Client: The target is an Alg14-like oligosaccharide biosynthesis protein from Desulfacinum.

Target sequence: MERHKGRRKRLLVTLAGGGFFWETVALLSQFDKRFCYHYLTTRPLPRSLEQLGIPKGTEHRVTSLTRLGRSLKRQAGEDLLRSLWEVGRVMRRVDPDVVITVGSSLAVPLCLWARLMGRETIFVESITRVTVPSRTGRILDFFRLCDGLYVQWPESTGMYRNALYGGNVL

Starting minibinder: MSLAEKFEKEAKENIKEYYDENISDEEAEKIFKLRKERAKKMDPELFKKAKKNLAEKLKKKYGLDGDDD

Folding the sequences together gives this model.
Amino acid sequence: MERHKGRRKRLLVTLAGGGFFWETVALLSQFDKRFCYHYLTTRPLPRSLEQLGIPKGTEHRVTSLTRLGRSLKRQAGEDLLRSLWEVGRVMRRVDPDVVITVGSSLAVPLCLWARLMGRETIFVESITRVTVPSRTGRILDFFRLCDGLYVQWPESTGMYRNALYGGNVL
Amino acid sequence: MSLAEKFEKEAKENIKEYYDENISDEEAEKIFKLRKERAKKMDPELFKKAKKNLAEKLKKKYGLDGDDD
């Protein structure tokens, strides 16, 4: 009963390393500051959230990586199981209304938990993927694990059954 | 450094971690080259509008448009 629509929406946004990090920063710099922000981080931030120009929020660190690009499927499955447990603890603690991931394969365990919890999920394919789908995107699309699968190039929409062209963040 | 420049510097890290740990540097470079080639062909005004459209679509979808305040 007390979890009614009058409270601010809680967003859990991944801040994964490498290029995904900067794509996410670019996206969030345009977001409404009135959301309640939580960040799933995989590395120490290079600057404060304020210096990055993104909304203030709470950081939650995870050490597991969901390395879907591994040549051995057994190792990829092992990474997924490890990240499921660690990510699940964060999902339980944060209890987000919406989960947003840009590029990162952490989207897989995040979307699995969000679906079990009945929460909205958004995956934005990295700007590096123009004509070749990511393994993350293929998994999310095939199993319909996210509520919004966005691509950053018009020609990328044909890579998936349920993708929408949403524009470029950079 | 701009966000795009920071992205370019760090984007290759993601390849082995998330895409294919055995991908060659040459193949990875082709991926980034294709992105840059496509960006050059886009209308600059469409590119700017597209950048804002994604953020606006997500804000409107979740009822977080700031117009009411």

Consultant: All structures and binding effects here are computed predictions, not experimental measurements.

Client: What does the mutation L54V do in the binder's third helix?

Consultant: It scores level with the starting design, which stays the parent. Leucine packs against target L27 and Y150; valine keeps both and adds F31 and I122. This greasy patch seems to accept either aliphatic side chain.

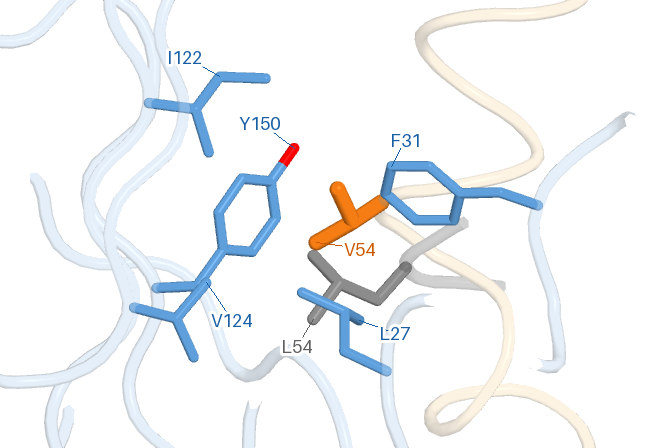
L54V near target L27, F31, I122 and Y150, with the old side chain gray, the new one orange and target residues blue. Only one of the repeated predictions is pictured each time, with dashes for its possible hydrogen bonds; the description keeps to bonds found in a majority of the models.

Client: And F7W, in the first helix?

Consultant: Predicted affinity rises, so this becomes the parent. Tryptophan keeps phenylalanine's packing against target G19, E23, I127, T128 and L170, reaches W22, and hydrogen-bonds to E23. Its larger ring carries an NH donor, which probably suits a site mixing nonpolar surface with an acid.

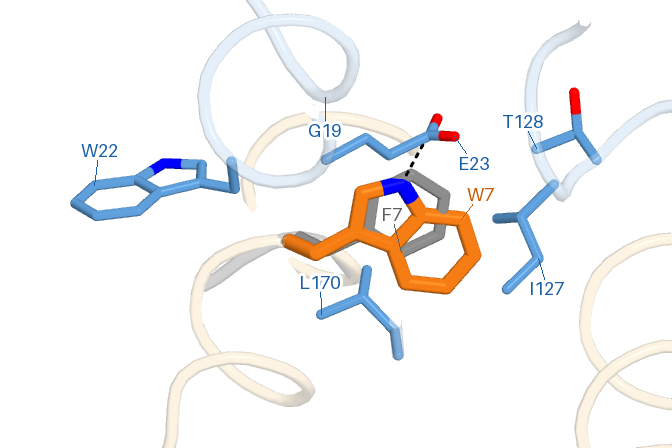
F7W among target G19, W22, E23, I127, T128 and L170.

Client: What about L3F, near the start of that helix?

Consultant: It scores below the parent and is dropped. Both residues contact target W22 and A26, but phenylalanine trades L170 for V25. The salt bridge from binder K59 to target D32 also goes, so the rigid ring may disturb the fit further away.

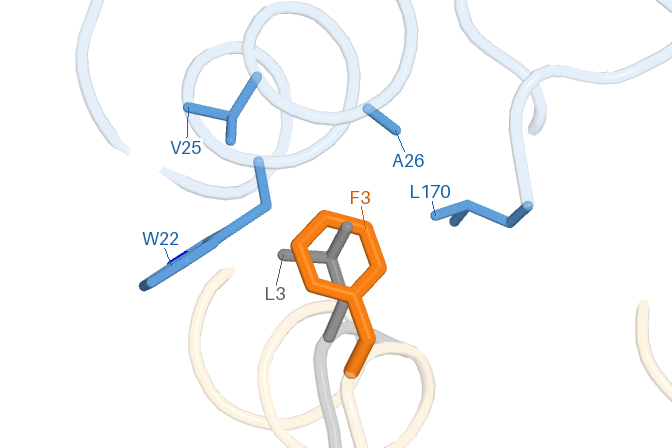
L3F beside target W22, V25, A26 and L170.

Client: How does K51R fare in the third helix?

Consultant: The score is about the same, and the parent stays. Lysine touches target Q30 and V169 and hydrogen-bonds to the V169 backbone. Arginine keeps only the V169 packing, while binder E10 gains a hydrogen bond to target W22, perhaps offsetting the loss.

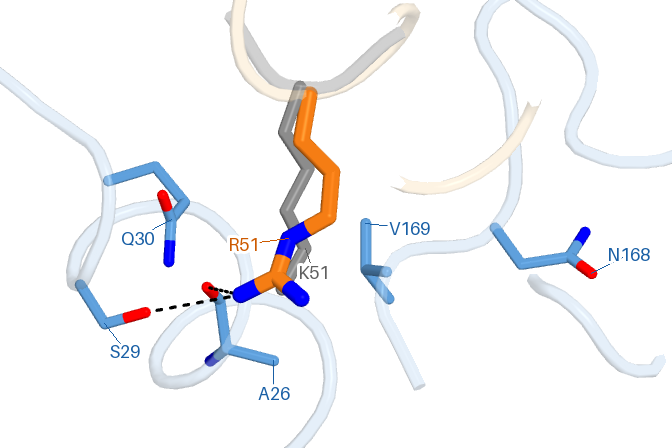
K51R near target Q30, N168 and V169.

Client: The next round combines Y19F, in the loop after the first helix, with L34E and R35S in the second helix.

Consultant: The trio is superior by the score and is carried forward. The pose shifts, and binder residue 19 leaves target T128 and R129 for S105, V108, R135, T136 and I139, a partly hydrophobic site that plausibly suits a ring without a hydroxyl. Binder E34 keeps leucine's contact with target V130 and adds a hydrogen bond to T131. Binder S35 touches target T128, whereas arginine lay against I127 and W153. No single mutation can take the credit.

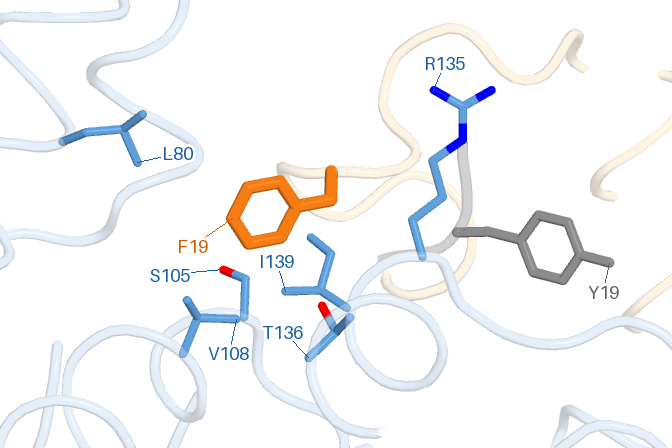
Y19F with target L80, S105, V108, R135, T136 and I139.

Client: What happens with L54H in the third helix?

Consultant: Predicted affinity falls sharply, so leucine stays. In this parent it packs against target Y150 and G166 through N168, with a backbone hydrogen bond to G166. Histidine loses that bond, Y150 and N168, and picks up L27 and V124 as the pose shifts. Since valine was tolerated earlier, a polar ring in nonpolar surroundings may be the trouble.

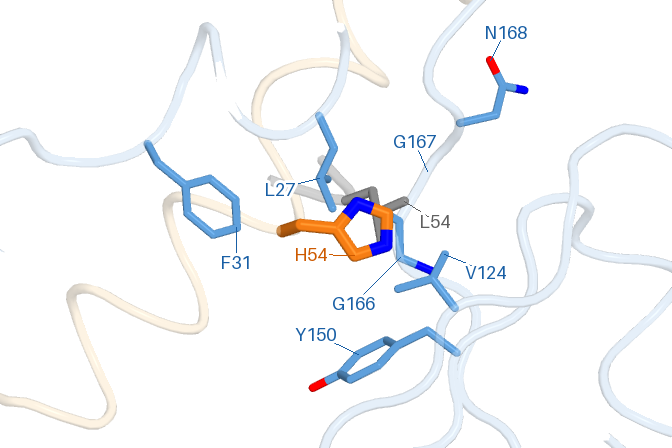
L54H among target L27, V124, Y150, G166 and G167.

Client: And R38E in the second helix, with A50G and K51R in the third?

Consultant: Together they score far below the parent and are discarded. Binder R38 packs against target V130 and W153 and forms a salt bridge with E155; glutamate makes no lasting contact. Binder residue 50 loses its backbone hydrogen bond to target N168, while residue 51 gains one there and lets go of L170. The pose also moves. The charge reversal is a suspect, but this round cannot separate the causes.

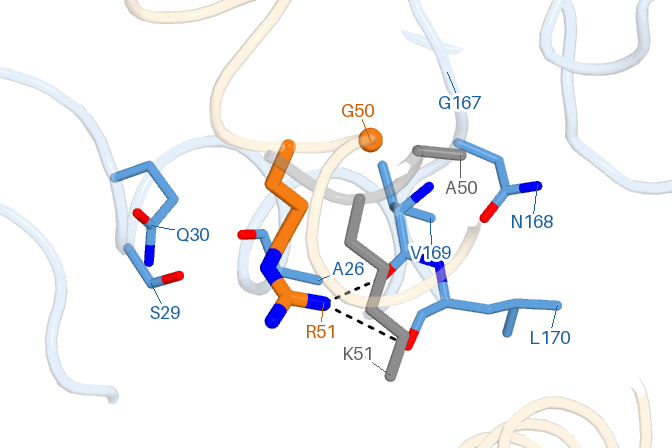
K51R and A50G near target G167, N168, V169 and L170.

Client: What does Y18E do, in the loop after the first helix?

Consultant: It is far inferior by the score and is not kept. Tyrosine rests against target L65, whereas glutamate loses that packing and sits near target D79. Repulsion between the acids probably compounds the loss of the ring.

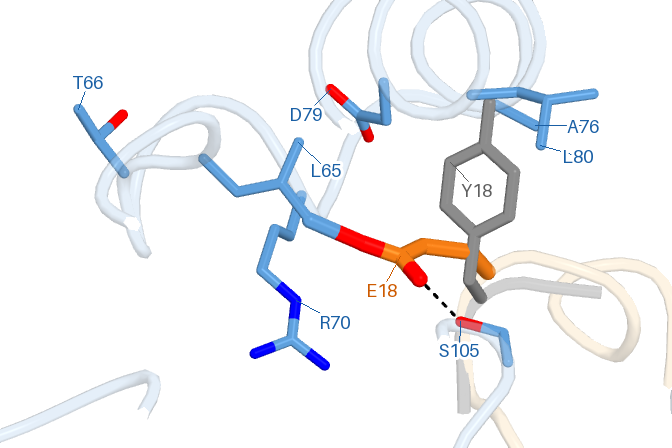
Y18E near target L65, A76, D79 and L80.

Client: How about K61H, late in the third helix?

Consultant: It ties with the parent, which is retained. Lysine only grazes target Y150 and L164. Histidine hydrogen-bonds to Y150, but the extra bond brings no evident benefit.

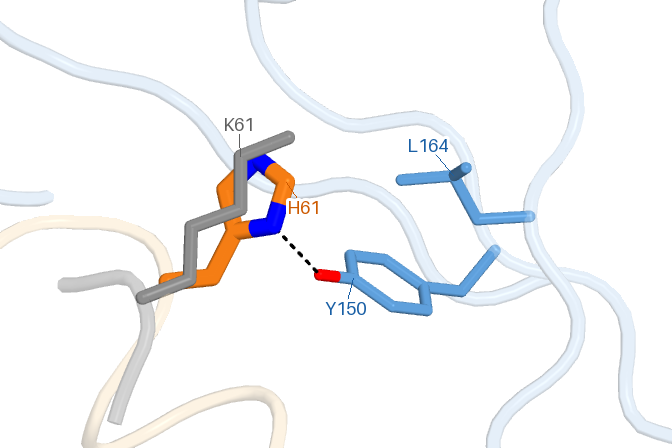
K61H beside target Y150 and L164.

Client: And F47R, early in that helix?

Consultant: This scores above the parent and replaces it. Phenylalanine packs against target W153, N168 and L170; arginine instead hydrogen-bonds to N168 and the backbone of L170. A long, positively charged donor likely suits the exposed oxygens at this end of the target chain.

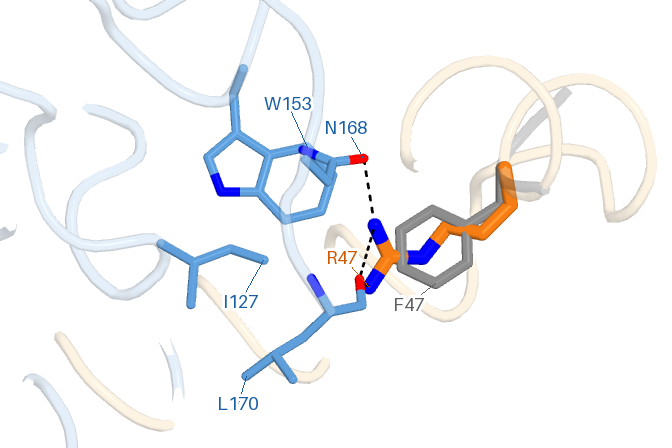
F47R with target I127, W153, N168 and L170.

Client: What comes of N14D in the first helix, Y18E in the loop and Y62A in the third helix?

Consultant: Predicted affinity falls steeply, and none is kept. Binder N14 hydrogen-bonds to the backbone of target G17, G19 and F20; aspartate, lacking the amide donor, holds no stable contact. Binder Y18 gives up target L65, A76, D79 and L80. Binder Y62 packs against target E120, I122 and Y150, while alanine meets F35 and V98 in a shifted pose. Y18E was already costly alone, so the others' share is unclear.

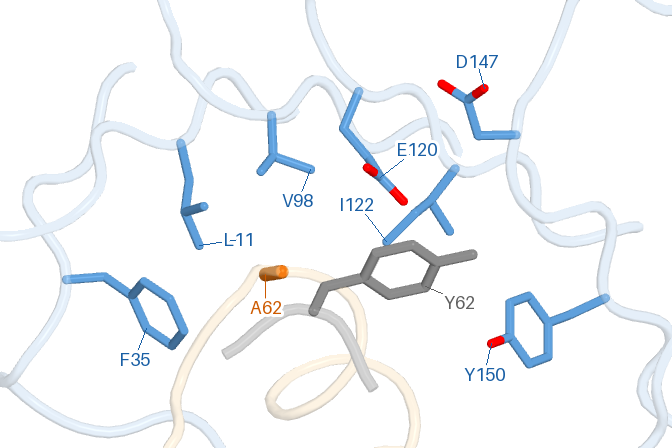
Y62A near target F35, V98, E120, I122 and Y150.

Client: What about A11F in the first helix?

Consultant: The design scores well below the parent, so alanine stays. Alanine just brushes target G19 and T128. Phenylalanine packs against T128, but binder I15 loses its own contact there, and binder N14 loses its bonds to target G17 and F20. The ring may crowd its neighbours out of place.

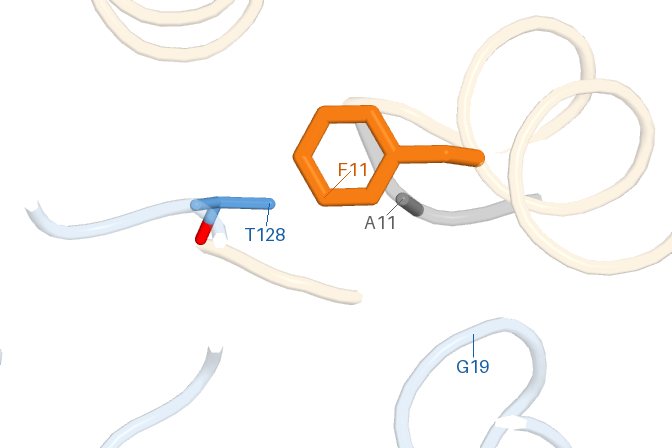
A11F beside target G19 and T128.

Client: Suppose A11F comes with Y18E and A50G?

Consultant: That combination is also far inferior by the score and is set aside. With the pose shifted, binder F11 lies against target G19, F20 and T128, while binder E18 trades tyrosine's site for target G17. Binder G50 loses alanine's backbone bond to target N168. A11F and Y18E each did badly alone, so this says little about A50G.

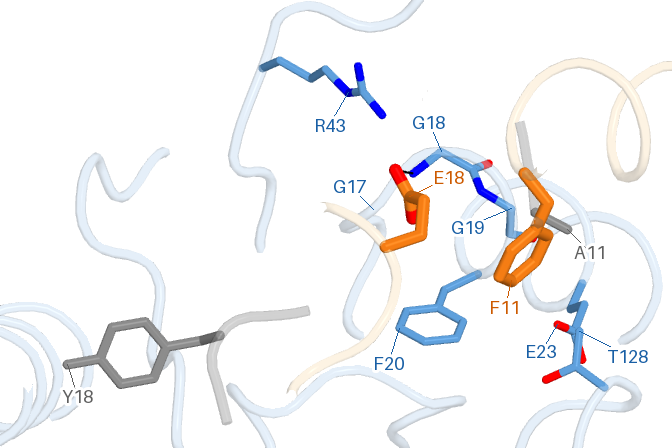
Y18E and A11F near target G17, G19, F20 and T128.

Client: And R38E by itself?

Consultant: Predicted affinity falls a long way, so arginine stays. The salt bridge to target E155 and the packing against V130 and W153 vanish, and the binder adopts a different pose. Arginine appears to be an anchor, and glutamate would be expected to repel E155.

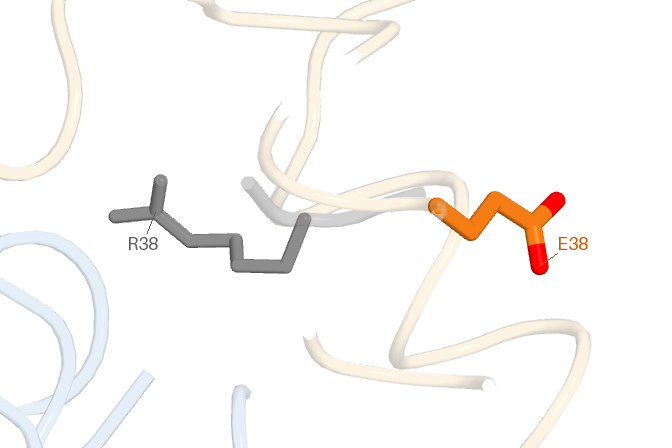
R38E, with no target residue close enough to be drawn.

Client: How do N14D and Y62A fare with the loop mutation E21D?

Consultant: They score far below the parent and are dropped. In the parent, binder N14 bonds to the target's glycine-rich turn around G19, binder E21 touches target R67, and binder Y62 contacts target E120, I122 and Y150. The mutant has no reliable pose, so its contacts cannot explain the result.

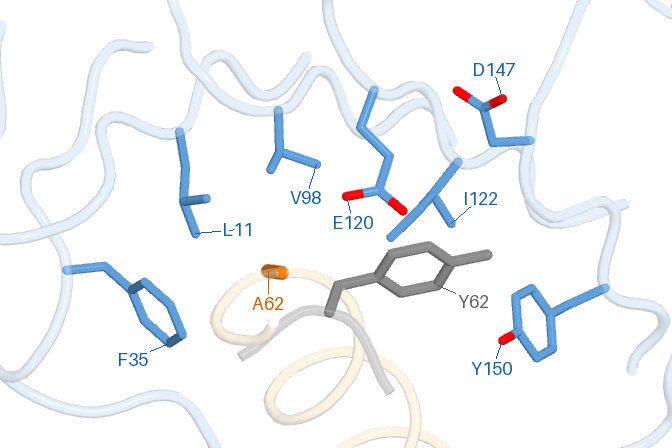
Y62A with target F35, V98, E120, I122 and Y150.

Client: What does L3F do on the current parent?

Consultant: Again it is inferior by the score, and leucine stays. Phenylalanine keeps target W22 and A26 and adds V25, while binder Y18 loses touch with target D79. The local contacts do not explain the decline, but both parents favor leucine.

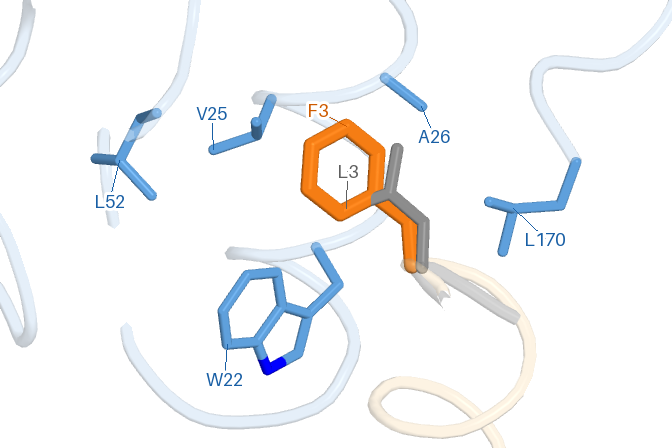
L3F near target W22, V25 and A26.

Client: And K61H on this parent?

Consultant: This time predicted affinity falls heavily, so lysine remains. Where lysine skims target Y150 and L164, histidine bonds to Y150 and packs against I122 and D147. However, the pose shifts, and binder W7 loses its hydrogen bond to target E23. The mutation was neutral before F47R, so its effect seems to depend on the rest of the binder.

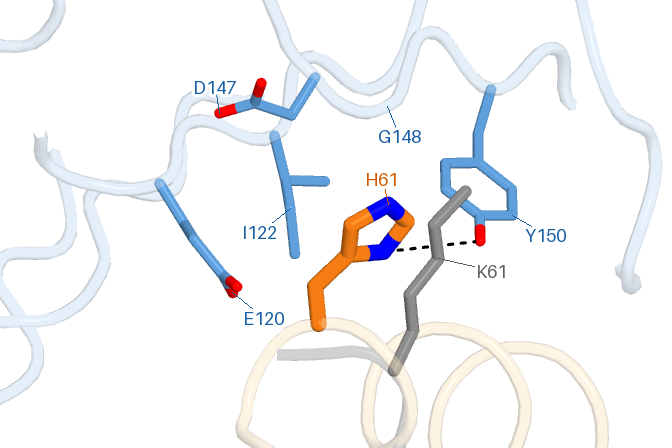
K61H among target E120, I122, D147 and Y150.

Client: What happens with E21D alone?

Consultant: It scores far below the parent and is not adopted. Glutamate reaches target R67, while the shorter aspartate merely grazes K73. Binder N14 also loses target G17 and G18, and binder I15 loses T128. With the charge unchanged, reach or loop shape probably matters.

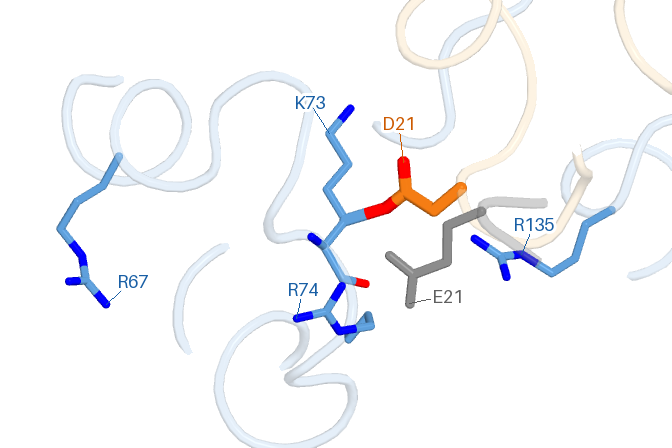
E21D near target R67, K73, R74 and R135.

Client: How about K57R in the third helix?

Consultant: The score hardly moves, and the parent stands. Both side chains touch target G166. Arginine exchanges lysine's hydrogen bond to the target Y165 backbone for packing against Y150, apparently an even trade.

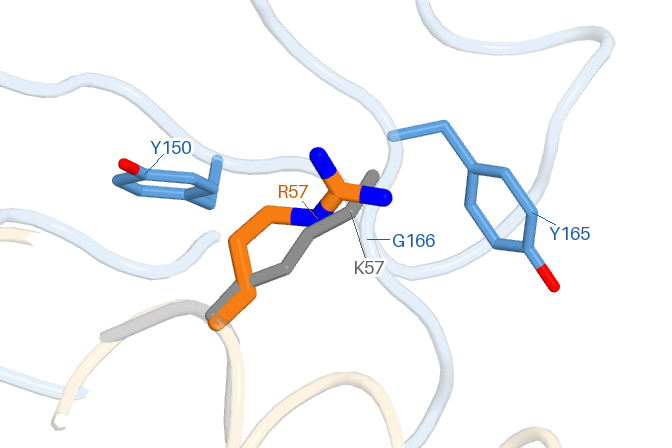
K57R beside target Y150, Y165 and G166.

Client: Which design is best overall?

Consultant: The one carrying F7W, Y19F, L34E, R35S and F47R. It scores far above the start, and its interface is predicted with confidence.

Final sequence: MSLAEKWEKEAKENIKEYFDENISDEEAEKIFKESKERAKKMDPELRKKAKKNLAEKLKKKYGLDGDDD

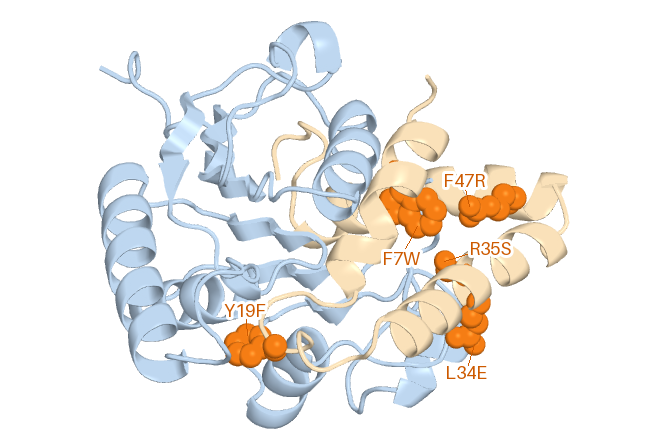
The whole final complex, with the target pale blue, the binder pale orange and side chains that differ from the start as orange spheres.

Client: What does this target want from a binder?

Consultant: In the binder's first helix, the predictions favor leucine at 3, a large aromatic donor at 7 facing target E23, and a small residue at 11. Asparagine at 14 bonds to the target backbone, though it was never changed alone. In the loop, they favor tyrosine at 18 and glutamate at 21, which reaches target R67. Binder F19, E34 and S35 are supported only as a set.

Further along, they favor arginine at 38 against target E155, arginine at 47 bonding to target N168 and L170, and an aliphatic residue at 54. Lysine and arginine fare alike at 51 and 57.

The predictions argue against acids at binder positions 18 and 38, phenylalanine at 3 or 11, aspartate at 21, and histidine at 54 or, in the final design, at 61. They also warn against gaining a local contact at the expense of those elsewhere on the interface.